Client: Which surface does my binder cover? The target is an anti-sigma factor antagonist from Chlorobiales.

Target sequence: MNSRQHHAKHFSSYVLFATQNDEDFISLTLNTQVSSSRAVIEVSGELWGGEQSQPLYNEVTRLLEAGQKEVVLNISNVFFANSSGVGLLIRLHVKAEKLGAKLIIANPTPNLKKVFETMNLTQVLHIESAAA

Starting binder: PEGYRLVDEFFTYDDPDDNDKLAFFFGFVYDPNGNLVYSFLRYGYYDDDPEDARERAEREFDRAAEEFLNQ

The predicted pose of the binder on its target:
Amino acid sequence: MNSRQHHAKHFSSYVLFATQNDEDFISLTLNTQVSSSRAVIEVSGELWGGEQSQPLYNEVTRLLEAGQKEVVLNISNVFFANSSGVGLLIRLHVKAEKLGAKLIIANPTPNLKKVFETMNLTQVLHIESAAA
Amino acid sequence: PEGYRLVDEFFTYDDPDDNDKLAFFFGFVYDPNGNLVYSFLRYGYYDDDPEDARERAEREFDRAAEEFLNQ
């Protein structure tokens, strides 16, 4: 239990989702819909960052590099994010701004909204609720 | 023991396409029951040695956490 000296390593130091292999439970799924005004990615599961979340990084990057000016992540079905997962959202936000685009984080669960507020990320990330 | 616990994490990301090096420092304070009561985040670019960024963020976290716990 080392509270002060942990470098940023995989804080779960093993590949957590490769065991026992229940293929019916996928920790992260994406469904993308593109319109003329914005792209929307439906995100379901958990955000652990790193290899587990690579598909989300790739999909957002693809849309931004294709010239999308608004990319919406609907995270209403994302129930948890660890530090690396939050870091991923920040990295994608930074990438969008560098490309003159906007990443919108929509419909966080109450638990995730509290995480964002506690970390003062509501002033950094573009967070929207109740997107009808 | 008193039961309050400070935990931190530090990690970096080096985007090969943008040559942007980002560092993240997360700090957390838990009460004796294991509830998260304070969180801290600093992130930014680093040029050559992320350890300087980590040490600065750690000092800032220690100070901020101490101020939080003394109220």
């Amino acid at each position: 239990m080392n509270s002060r000296q942990h470098h940023a390593k995989h804080f779960s130091s093993y590949v957590l989702f490769a065991t026992q292999n229940d293929e019916d439970f996928i920790s992260l799924t994406l469904n993308t819909q593109v319109s003329s005004s914005r792209a929307v990615i439906e995100v379901s599961g958990e955000l652990w960052g790193g290899e587990q979340s690579q598909p989300l990084y790739n999909e957002v990057t693809r849309l931004l590099e294709a010239g999308q000016k608004e990319v919406v992540l609907n995270i209403s079905n994302v129930f948890f994010a660890n530090s690396s997962g939050v870091g991923l959202l920040i990295r994608l936000h930074v990438k969008a701004e560098k490309l003159g685009a906007k990443l919108i984080i929509a419909n966080p669960t109450p638990n995730l909204k509290k995480v964002f507020e506690t970390m003062n990320l509501t002033q950094v990330l573009h967070i929207e609720s109740a997107a009808a | 023991p008193e039961g309050y616990r400070l935990v931190d994490e530090f990690f970096t990301y080096d985007d090969p396409d943008d040559n942007d090096k980002l560092a993240f420092f997360f700090g957390f304070v838990y009460d004796p029951n294991g509830n998260l009561v304070y969180s801290f985040l600093r992130y930014g670019y680093y040029d050559d040695d992320p350890e300087d960024a980590r040490e600065r963020a750690e000092r800032e976290f220690d100070r901020a956490a101490e101020e939080f716990l003394n109220q």

Consultant: A mostly helical one. The binder's strands lie across the target's Ser83, Val86, Gly87, Ile90, Arg91, Met119 and Leu121, while an acidic binder loop meets Lys95 and Lys98. Every structure and binding verdict here is computed, not measured.

Client: Binder Phe26 rests against the target's Ser83, Val86 and Met119. Should phenylalanine 26 to asparagine be avoided?

Consultant: Yes, predicted binding drops sharply, and no reliable complex emerges. A small polar amide is probably a poor substitute for a ring covering valine and methionine.

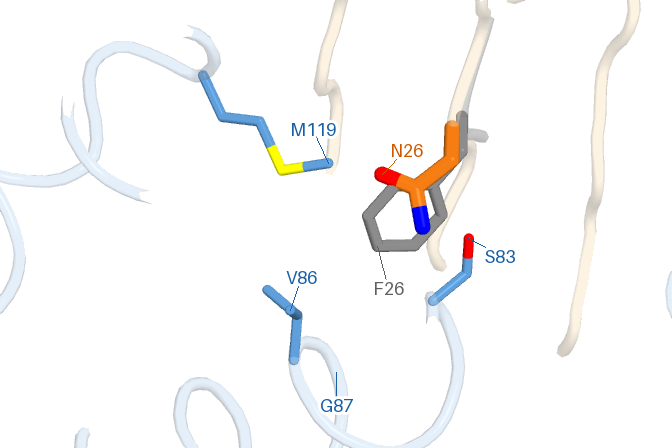
Phenylalanine 26 to asparagine, overlaid on the earlier pose near target Ser83, Val86 and Met119, with the old side chain gray, the new orange and the target's residues blue. The close-ups each come from a single predicted structure, whose polar contacts are dashed; only those that persist from model to model count as bonds in the text.

Client: Binder Tyr13 leans on target Arg91. Does tyrosine 13 to phenylalanine favour binding or disfavour it?

Consultant: The prediction strongly favours it, making this the current lead. The binder shifts, and Phe13 packs against the target's Tyr57, Leu88 and Arg91, with a backbone hydrogen bond to Arg91. Binder Asp20 also gains a salt bridge to that arginine. Shedding the hydroxyl may let the ring settle into a greasier spot.

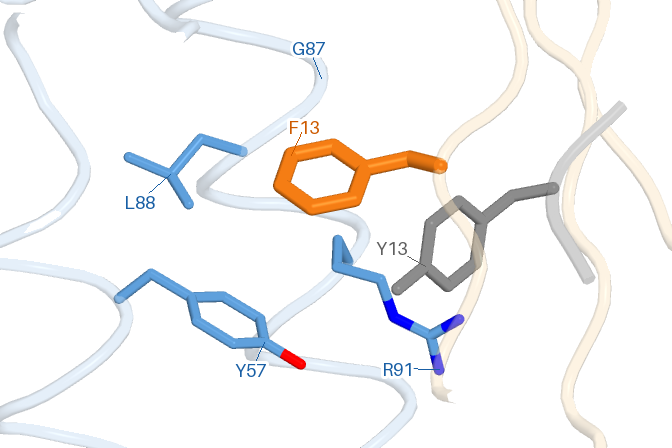
Tyrosine 13 to phenylalanine, with target Tyr57, Leu88 and Arg91.

Client: Binder Phe11 covers the target's Ser83, Ser84 and Gly87. Would phenylalanine 11 to isoleucine be a step backward?

Consultant: Yes, modelled binding worsens greatly. Ile11 keeps both serines and reaches the target's Lys9 and Phe11, but leaves Gly87. Binder Phe13 also loses target Tyr57 and Leu88. A flat ring may suit these small residues better than a branched chain.

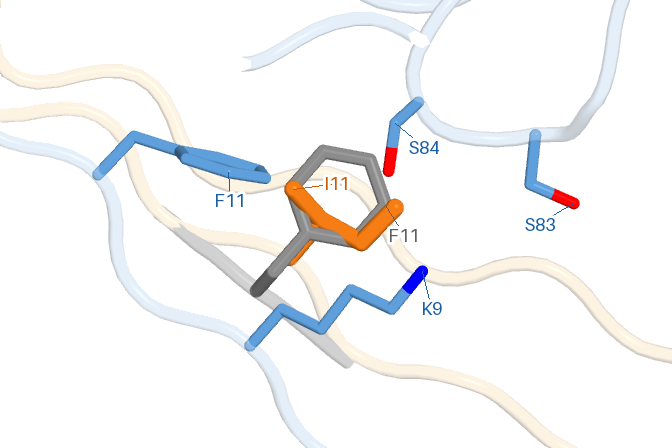
Phenylalanine 11 to isoleucine, with the old binder overlaid on the new pose beside target Lys9, Phe11, Ser83 and Ser84.

Client: Take proline 1 to asparagine, phenylalanine 13 to tyrosine, asparagine 19 to aspartate and tyrosine 38 to aspartate. Only Phe13 has steady partners, the target's Tyr57, Leu88 and Arg91. Does this do anything to binding?

Consultant: Yes, it is predicted to weaken it severely, leaving the placement uncertain. Restoring the hydroxyl at 13 undoes the earlier gain, which makes it a suspect, though the other changes could contribute.

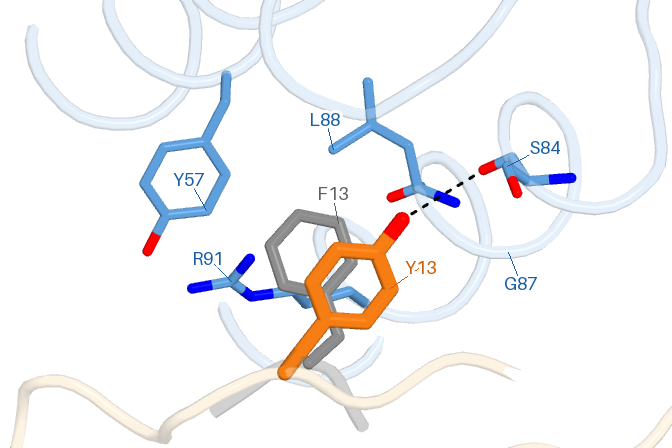
Phenylalanine 13 to tyrosine, near target Tyr57, Leu88 and Arg91.

Client: Binder Asp15 forms a salt bridge with target Lys95. If a variant with aspartate 15 to glutamate were built, would it beat the current lead?

Consultant: Probably not; it is expected to fall far short. Yet Glu15 keeps Lys95, adds a salt bridge to target Arg91, and hydrogen-bonds to the target's Ser13 and Tyr57. These contacts don't explain the loss.

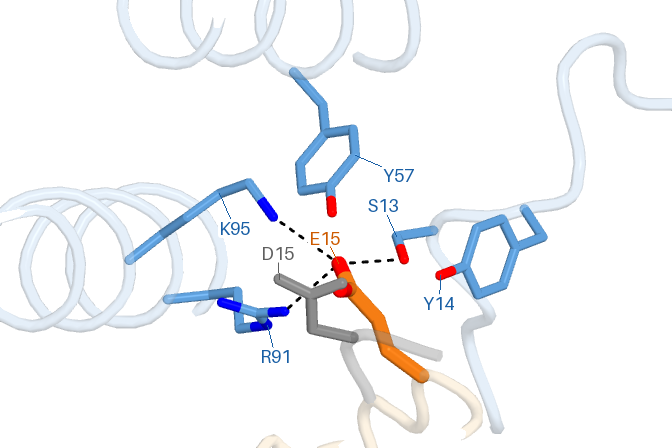
Aspartate 15 to glutamate, with the old binder overlaid on the new pose beside target Ser13, Tyr57, Arg91 and Lys95.

Client: Binder Leu22 sits against the target's Arg91 and Val94. Should leucine 22 to tryptophan be avoided?

Consultant: On its own, yes: computed binding drops. Trp22 keeps the same partners, but the pose moves, taking binder Phe13 off target Tyr57 and Leu88, and binder Phe11 off Gly87. The bulkier ring may be hard to accommodate with this set of neighbours.

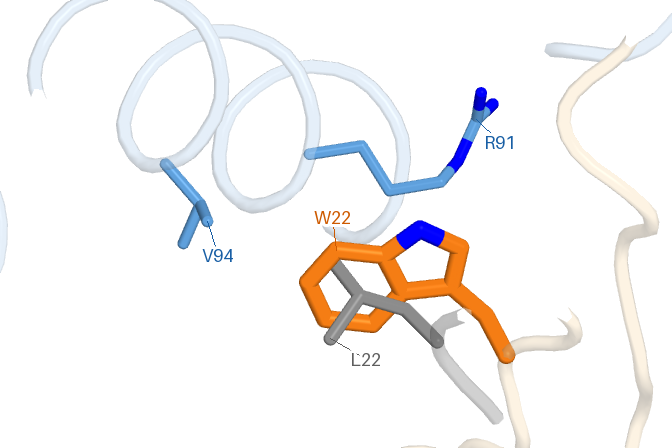
Leucine 22 to tryptophan, against target Arg91 and Val94.

Client: Consider glutamate 9 to lysine, phenylalanine 10 to leucine, phenylalanine 13 to tyrosine and tyrosine 43 to phenylalanine. On the target, Glu9 hydrogen-bonds to Ser83, Phe10 grazes Tyr14, Phe13 contacts Tyr57, Leu88 and Arg91, and Tyr43 covers Ile90. Is binding favoured or disfavoured?

Consultant: Heavily disfavoured in the prediction, with no dependable pose. Lysine cannot accept a hydrogen bond as glutamate does, and the hydroxyl at 13 is back, but their effects can't be separated.

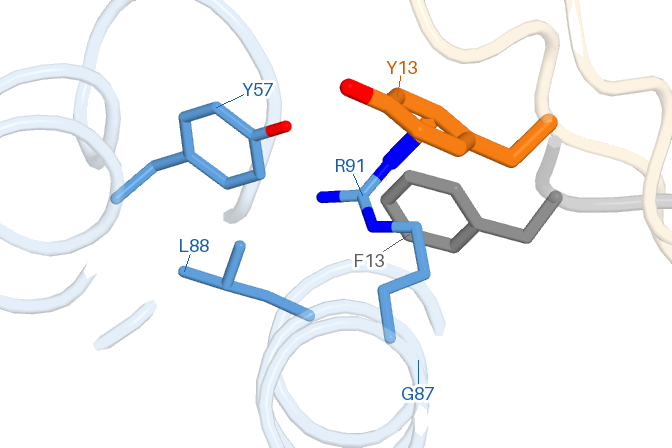
Phenylalanine 13 to tyrosine, beside target Tyr57, Gly87, Leu88 and Arg91.

Client: What about glutamate 2 to methionine, valine 7 to isoleucine, glutamate 9 to phenylalanine and phenylalanine 26 to tryptophan? The first two lack steady contacts, Glu9 bonds to target Ser83, and Phe26 covers Ser83, Val86 and Met119. A step backward?

Consultant: Yes, a long one for predicted binding, and the binder finds no convincing position. Two large new rings may crowd the area around target Ser83, while a hydrogen-bond partner disappears.

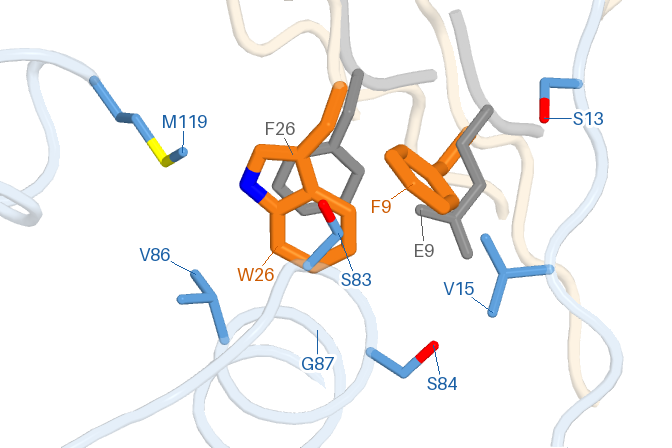
Phenylalanine 26 to tryptophan and glutamate 9 to phenylalanine, overlaid on the earlier pose near target Ser83, Ser84, Val86 and Met119.

Client: Now phenylalanine 11 to tyrosine, leucine 22 to isoleucine, glutamate 58 to leucine and leucine 69 to glutamate. Phe11 lies on the target's Ser83, Ser84 and Gly87, Leu22 on Arg91 and Val94, and the helix pair makes no lasting contact. Any effect on binding?

Consultant: Yes, the modelled interaction is much weaker and its geometry unresolved. The extra hydroxyl at 11 or the different branching at 22 might spoil the fit, or the helix changes might disturb the binder itself.

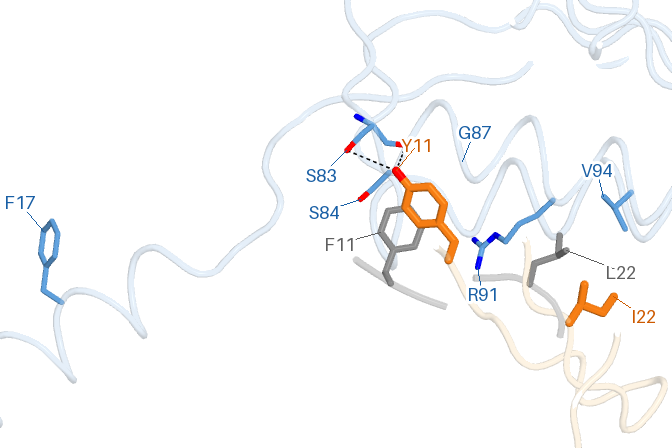
Phenylalanine 11 to tyrosine and leucine 22 to isoleucine, with target Ser83, Ser84, Gly87, Arg91 and Val94.

Client: Suppose we combine phenylalanine 13 to valine, leucine 22 to tryptophan, serine 39 to alanine and leucine 41 to isoleucine. On the target, Phe13 meets Tyr57, Leu88 and Arg91, Leu22 meets Arg91 and Val94, Ser39 brushes Thr118 and Met119, and Leu41 touches Leu121. Would that beat the current lead?

Consultant: Most likely, yes. Predicted binding improves, so these changes all carry forward. Val13 keeps only Arg91, Trp22 holds Arg91 and Val94, Ala39 nestles against Thr118 and Met119, and Ile41 makes only glancing contact. In the shifted pose, binder Asp15 and Pro16 take over target Tyr57, and Asp15 trades Lys95 for Arg91. Since Trp22 alone did worse, perhaps the smaller residue at 13 allows a pose that suits it, but no single change can claim the credit.

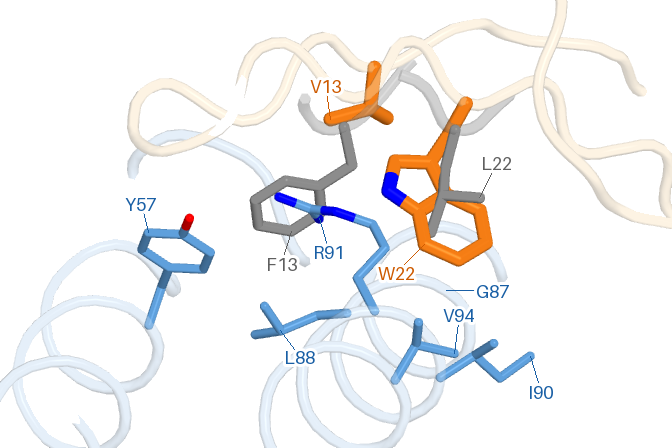
Phenylalanine 13 to valine and leucine 22 to tryptophan, with target Tyr57, Leu88, Arg91 and Val94.

Client: Should I avoid phenylalanine 10 to methionine, aspartate 20 to glutamate and phenylalanine 26 to arginine? Binder Phe10 skims the target's Phe11, Asp20 pairs with Lys98, and Phe26 covers Ser83, Val86 and Met119.

Consultant: Yes, expected binding plunges, with no trustworthy complex. The first two changes are fairly conservative, so I suspect the charge placed against a largely nonpolar patch at 26.

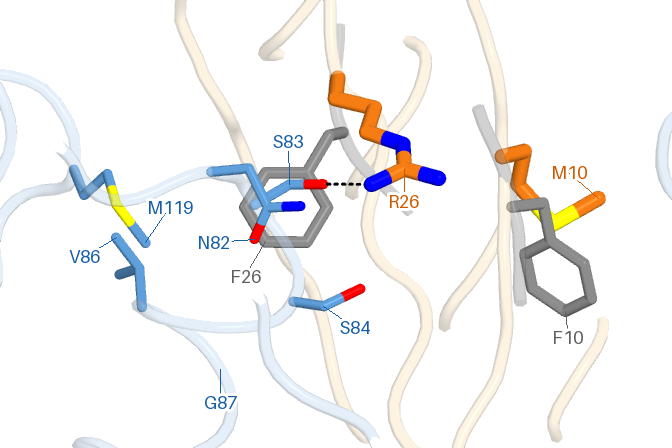
Phenylalanine 26 to arginine and phenylalanine 10 to methionine, with target Ser83, Val86 and Met119.

Client: Next are phenylalanine 26 to leucine, alanine 39 to serine, isoleucine 41 to alanine and aspartate 62 to arginine. Phe26 occupies the same patch, Ala39 contacts the target's Thr118 and Met119, Ile41 grazes Ile90, Met119 and Leu121, and Asp62 pairs with Arg4. Do they favour binding?

Consultant: They strongly disfavour it in the model, and the docking is unreliable. Together they probably thin the nonpolar cover around target Met119, while turning an attraction to Arg4 into repulsion.

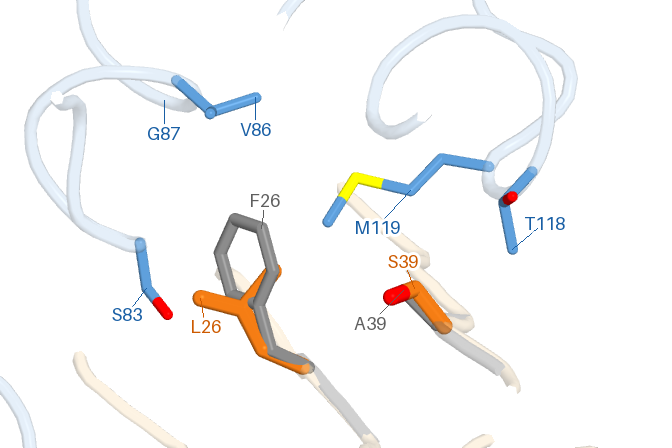
Phenylalanine 26 to leucine and alanine 39 to serine, overlaid on the earlier pose near target Val86, Thr118 and Met119.

Client: Would aspartate 8 to histidine, valine 13 to tyrosine and isoleucine 41 to asparagine be a step backward? Asp8 pairs with target Arg4, Val13 touches Arg91, and Ile41 skims Ile90, Met119 and Leu121.

Consultant: Yes, predicted binding is far poorer, and no clear pose appears. The lost acid, the return of Tyr13 and a polar amide among greasy target residues are all plausible causes.

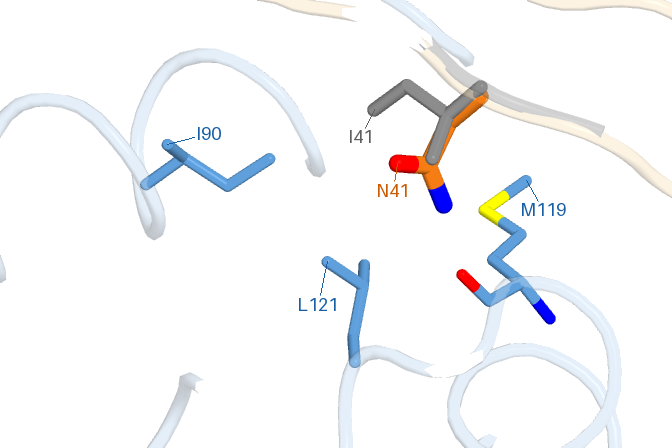
Isoleucine 41 to asparagine, overlaid on the earlier pose near target Ile90, Met119 and Leu121.

Client: Binder Val37 has no steady partner on the target. Does valine 37 to glutamate do anything to binding at all?

Consultant: Not really; it is computed to be about neutral, so the current lead stays. Glu37 finds no steady partner either, which presumably explains why the charge is tolerated.

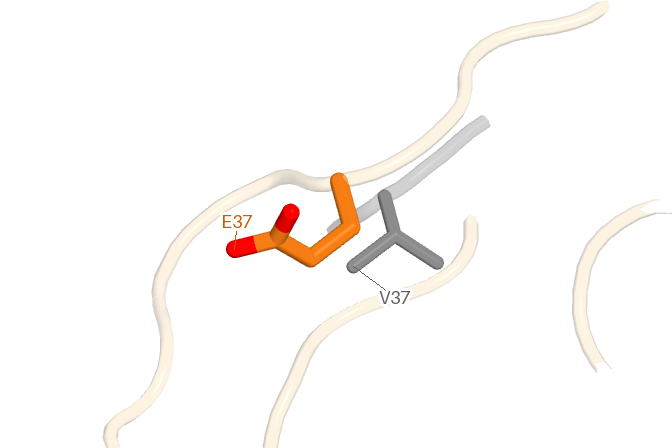
Valine 37 to glutamate, with no target residue close enough to be drawn.

Client: Take tyrosine 4 to threonine, phenylalanine 26 to lysine and tyrosine 45 to arginine. Tyr4 touches target Asn2, Phe26 covers Ser83, Val86 and Met119, and Tyr45 hydrogen-bonds to Lys98. Would this variant beat the current lead?

Consultant: Probably not; it is predicted to trail badly, without a credible binding position. Lys26 would bring charge to the nonpolar patch, and Arg45 could repel target Lys98.

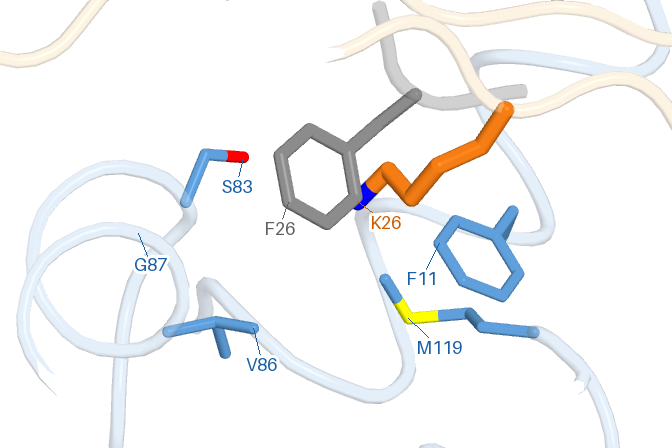
Phenylalanine 26 to lysine, near target Ser83, Val86 and Met119.

Client: Should glycine 3 to lysine, phenylalanine 11 to asparagine, valine 13 to tyrosine and aspartate 15 to tyrosine be avoided? Gly3 has no steady contact. Phe11 covers the target's Ser83 and Ser84, Val13 touches Arg91, and Asp15 meets Tyr57 and pairs with Arg91.

Consultant: Yes, modelled binding falls steeply and the pose is uncertain. Losing both the ring at 11 and the acid facing target Arg91 may be responsible, and the new tyrosines could add crowding.

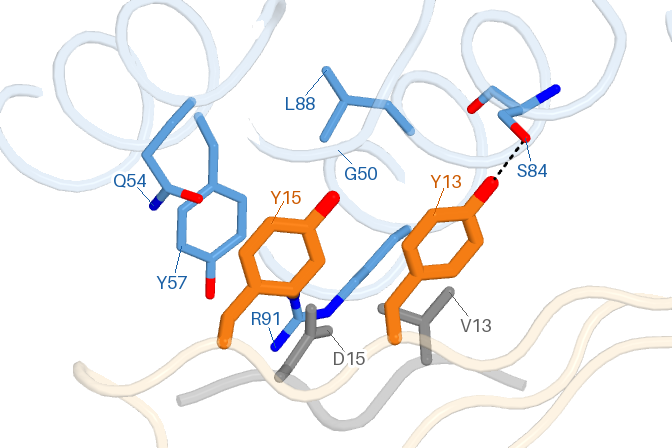
Aspartate 15 to tyrosine and valine 13 to tyrosine, with target Tyr57, Leu88 and Arg91.

Client: Consider aspartate 15 to glutamate, phenylalanine 28 to tyrosine and valine 37 to glutamate. Asp15 engages the target's Tyr57 and Arg91, Phe28 rests on Met119, and Val37 has no steady partner. Do they favour binding or disfavour it?

Consultant: The prediction favours them, and this becomes the current lead. Glu15 keeps the Arg91 salt bridge and hydrogen-bonds to Tyr57. Tyr28 stays on Met119 and adds a hydrogen bond to Ser83, while Glu37 just brushes Lys114. The pose shifts, bringing binder Trp22 onto target Ile90. The new hydrogen bonds may help, but Tyr28 is never tested alone, and Glu15 by itself hurts the earlier design, so context seems to matter.

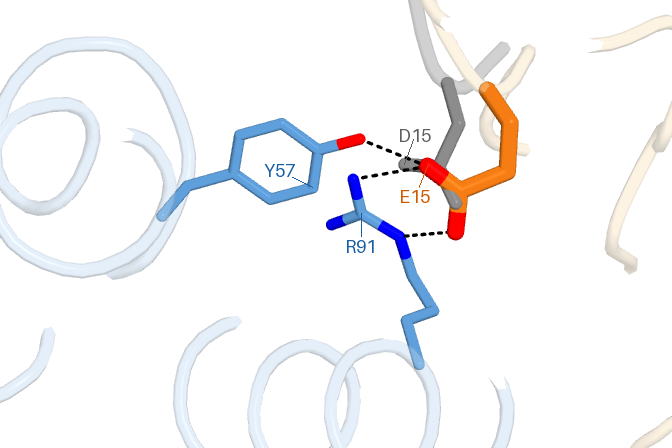
Aspartate 15 to glutamate, with target Tyr57 and Arg91.

Client: Would proline 16 to tryptophan, phenylalanine 26 to leucine and alanine 39 to tyrosine be a step backward? Pro16 lies on target Tyr57, Phe26 on Ser83, Val86 and Met119, and Ala39 on Thr118 and Met119.

Consultant: Yes, expected binding is much worse, with no settled arrangement. Large rings may not fit where proline and alanine sit, and position 26 again loses its phenylalanine.

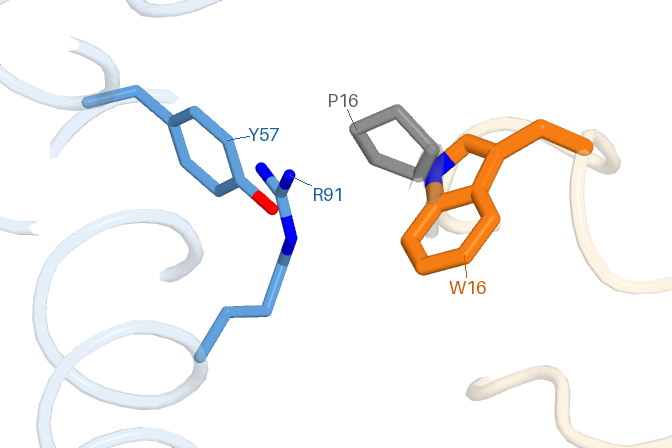
Proline 16 to tryptophan, overlaid on the earlier pose near target Tyr57 and Arg91.

Client: Which design comes out best overall?

Consultant: The one carrying Val13, Glu15, Trp22, Tyr28, Glu37, Ala39 and Ile41. It is predicted to bind far better than the starting design, with a confidently modelled interface.

Its sequence: PEGYRLVDEFFTVDEPDDNDKWAFFFGYVYDPNGNLEYAFIRYGYYDDDPEDARERAEREFDRAAEEFLNQ

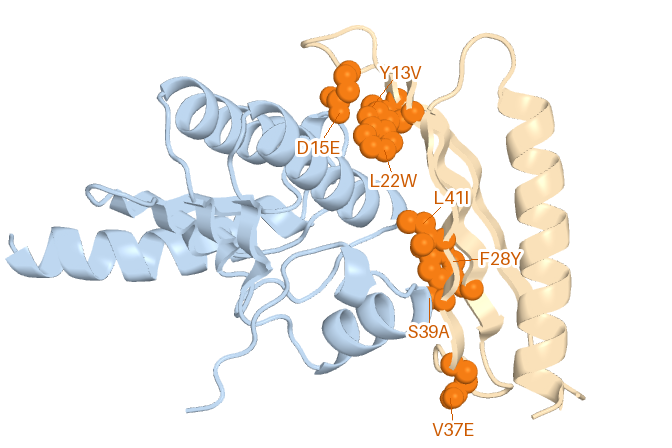
The whole final complex, with the target pale blue, the binder pale orange and side chains that differ from the start as orange spheres.

Client: So what does this target want from a binder?

Consultant: The predictions favour a largely nonpolar, aromatic strand face. Binder Phe26 covers the target's Ser83, Val86 and Met119, and Phe11 covers Ser83 and Ser84. Every variant replacing either fares much worse, though only asparagine at 26 and isoleucine at 11 are tested alone. Binder Trp22, Phe24 and Tyr43 gather around target Ile90, and small Ala39 and nonpolar Ile41 sit against Met119.

Around that core, they favour polar partners: binder Glu9 and Tyr28 for target Ser83, Glu15 for Tyr57 and Arg91, and loop aspartates for Lys95 and Lys98. Position 13 does best with phenylalanine or, in the later combination, valine.

They argue against tyrosine at 13, polar or charged side chains at 26, and adopting Trp22 or Glu15 in isolation, since each appears in a better design only alongside other changes.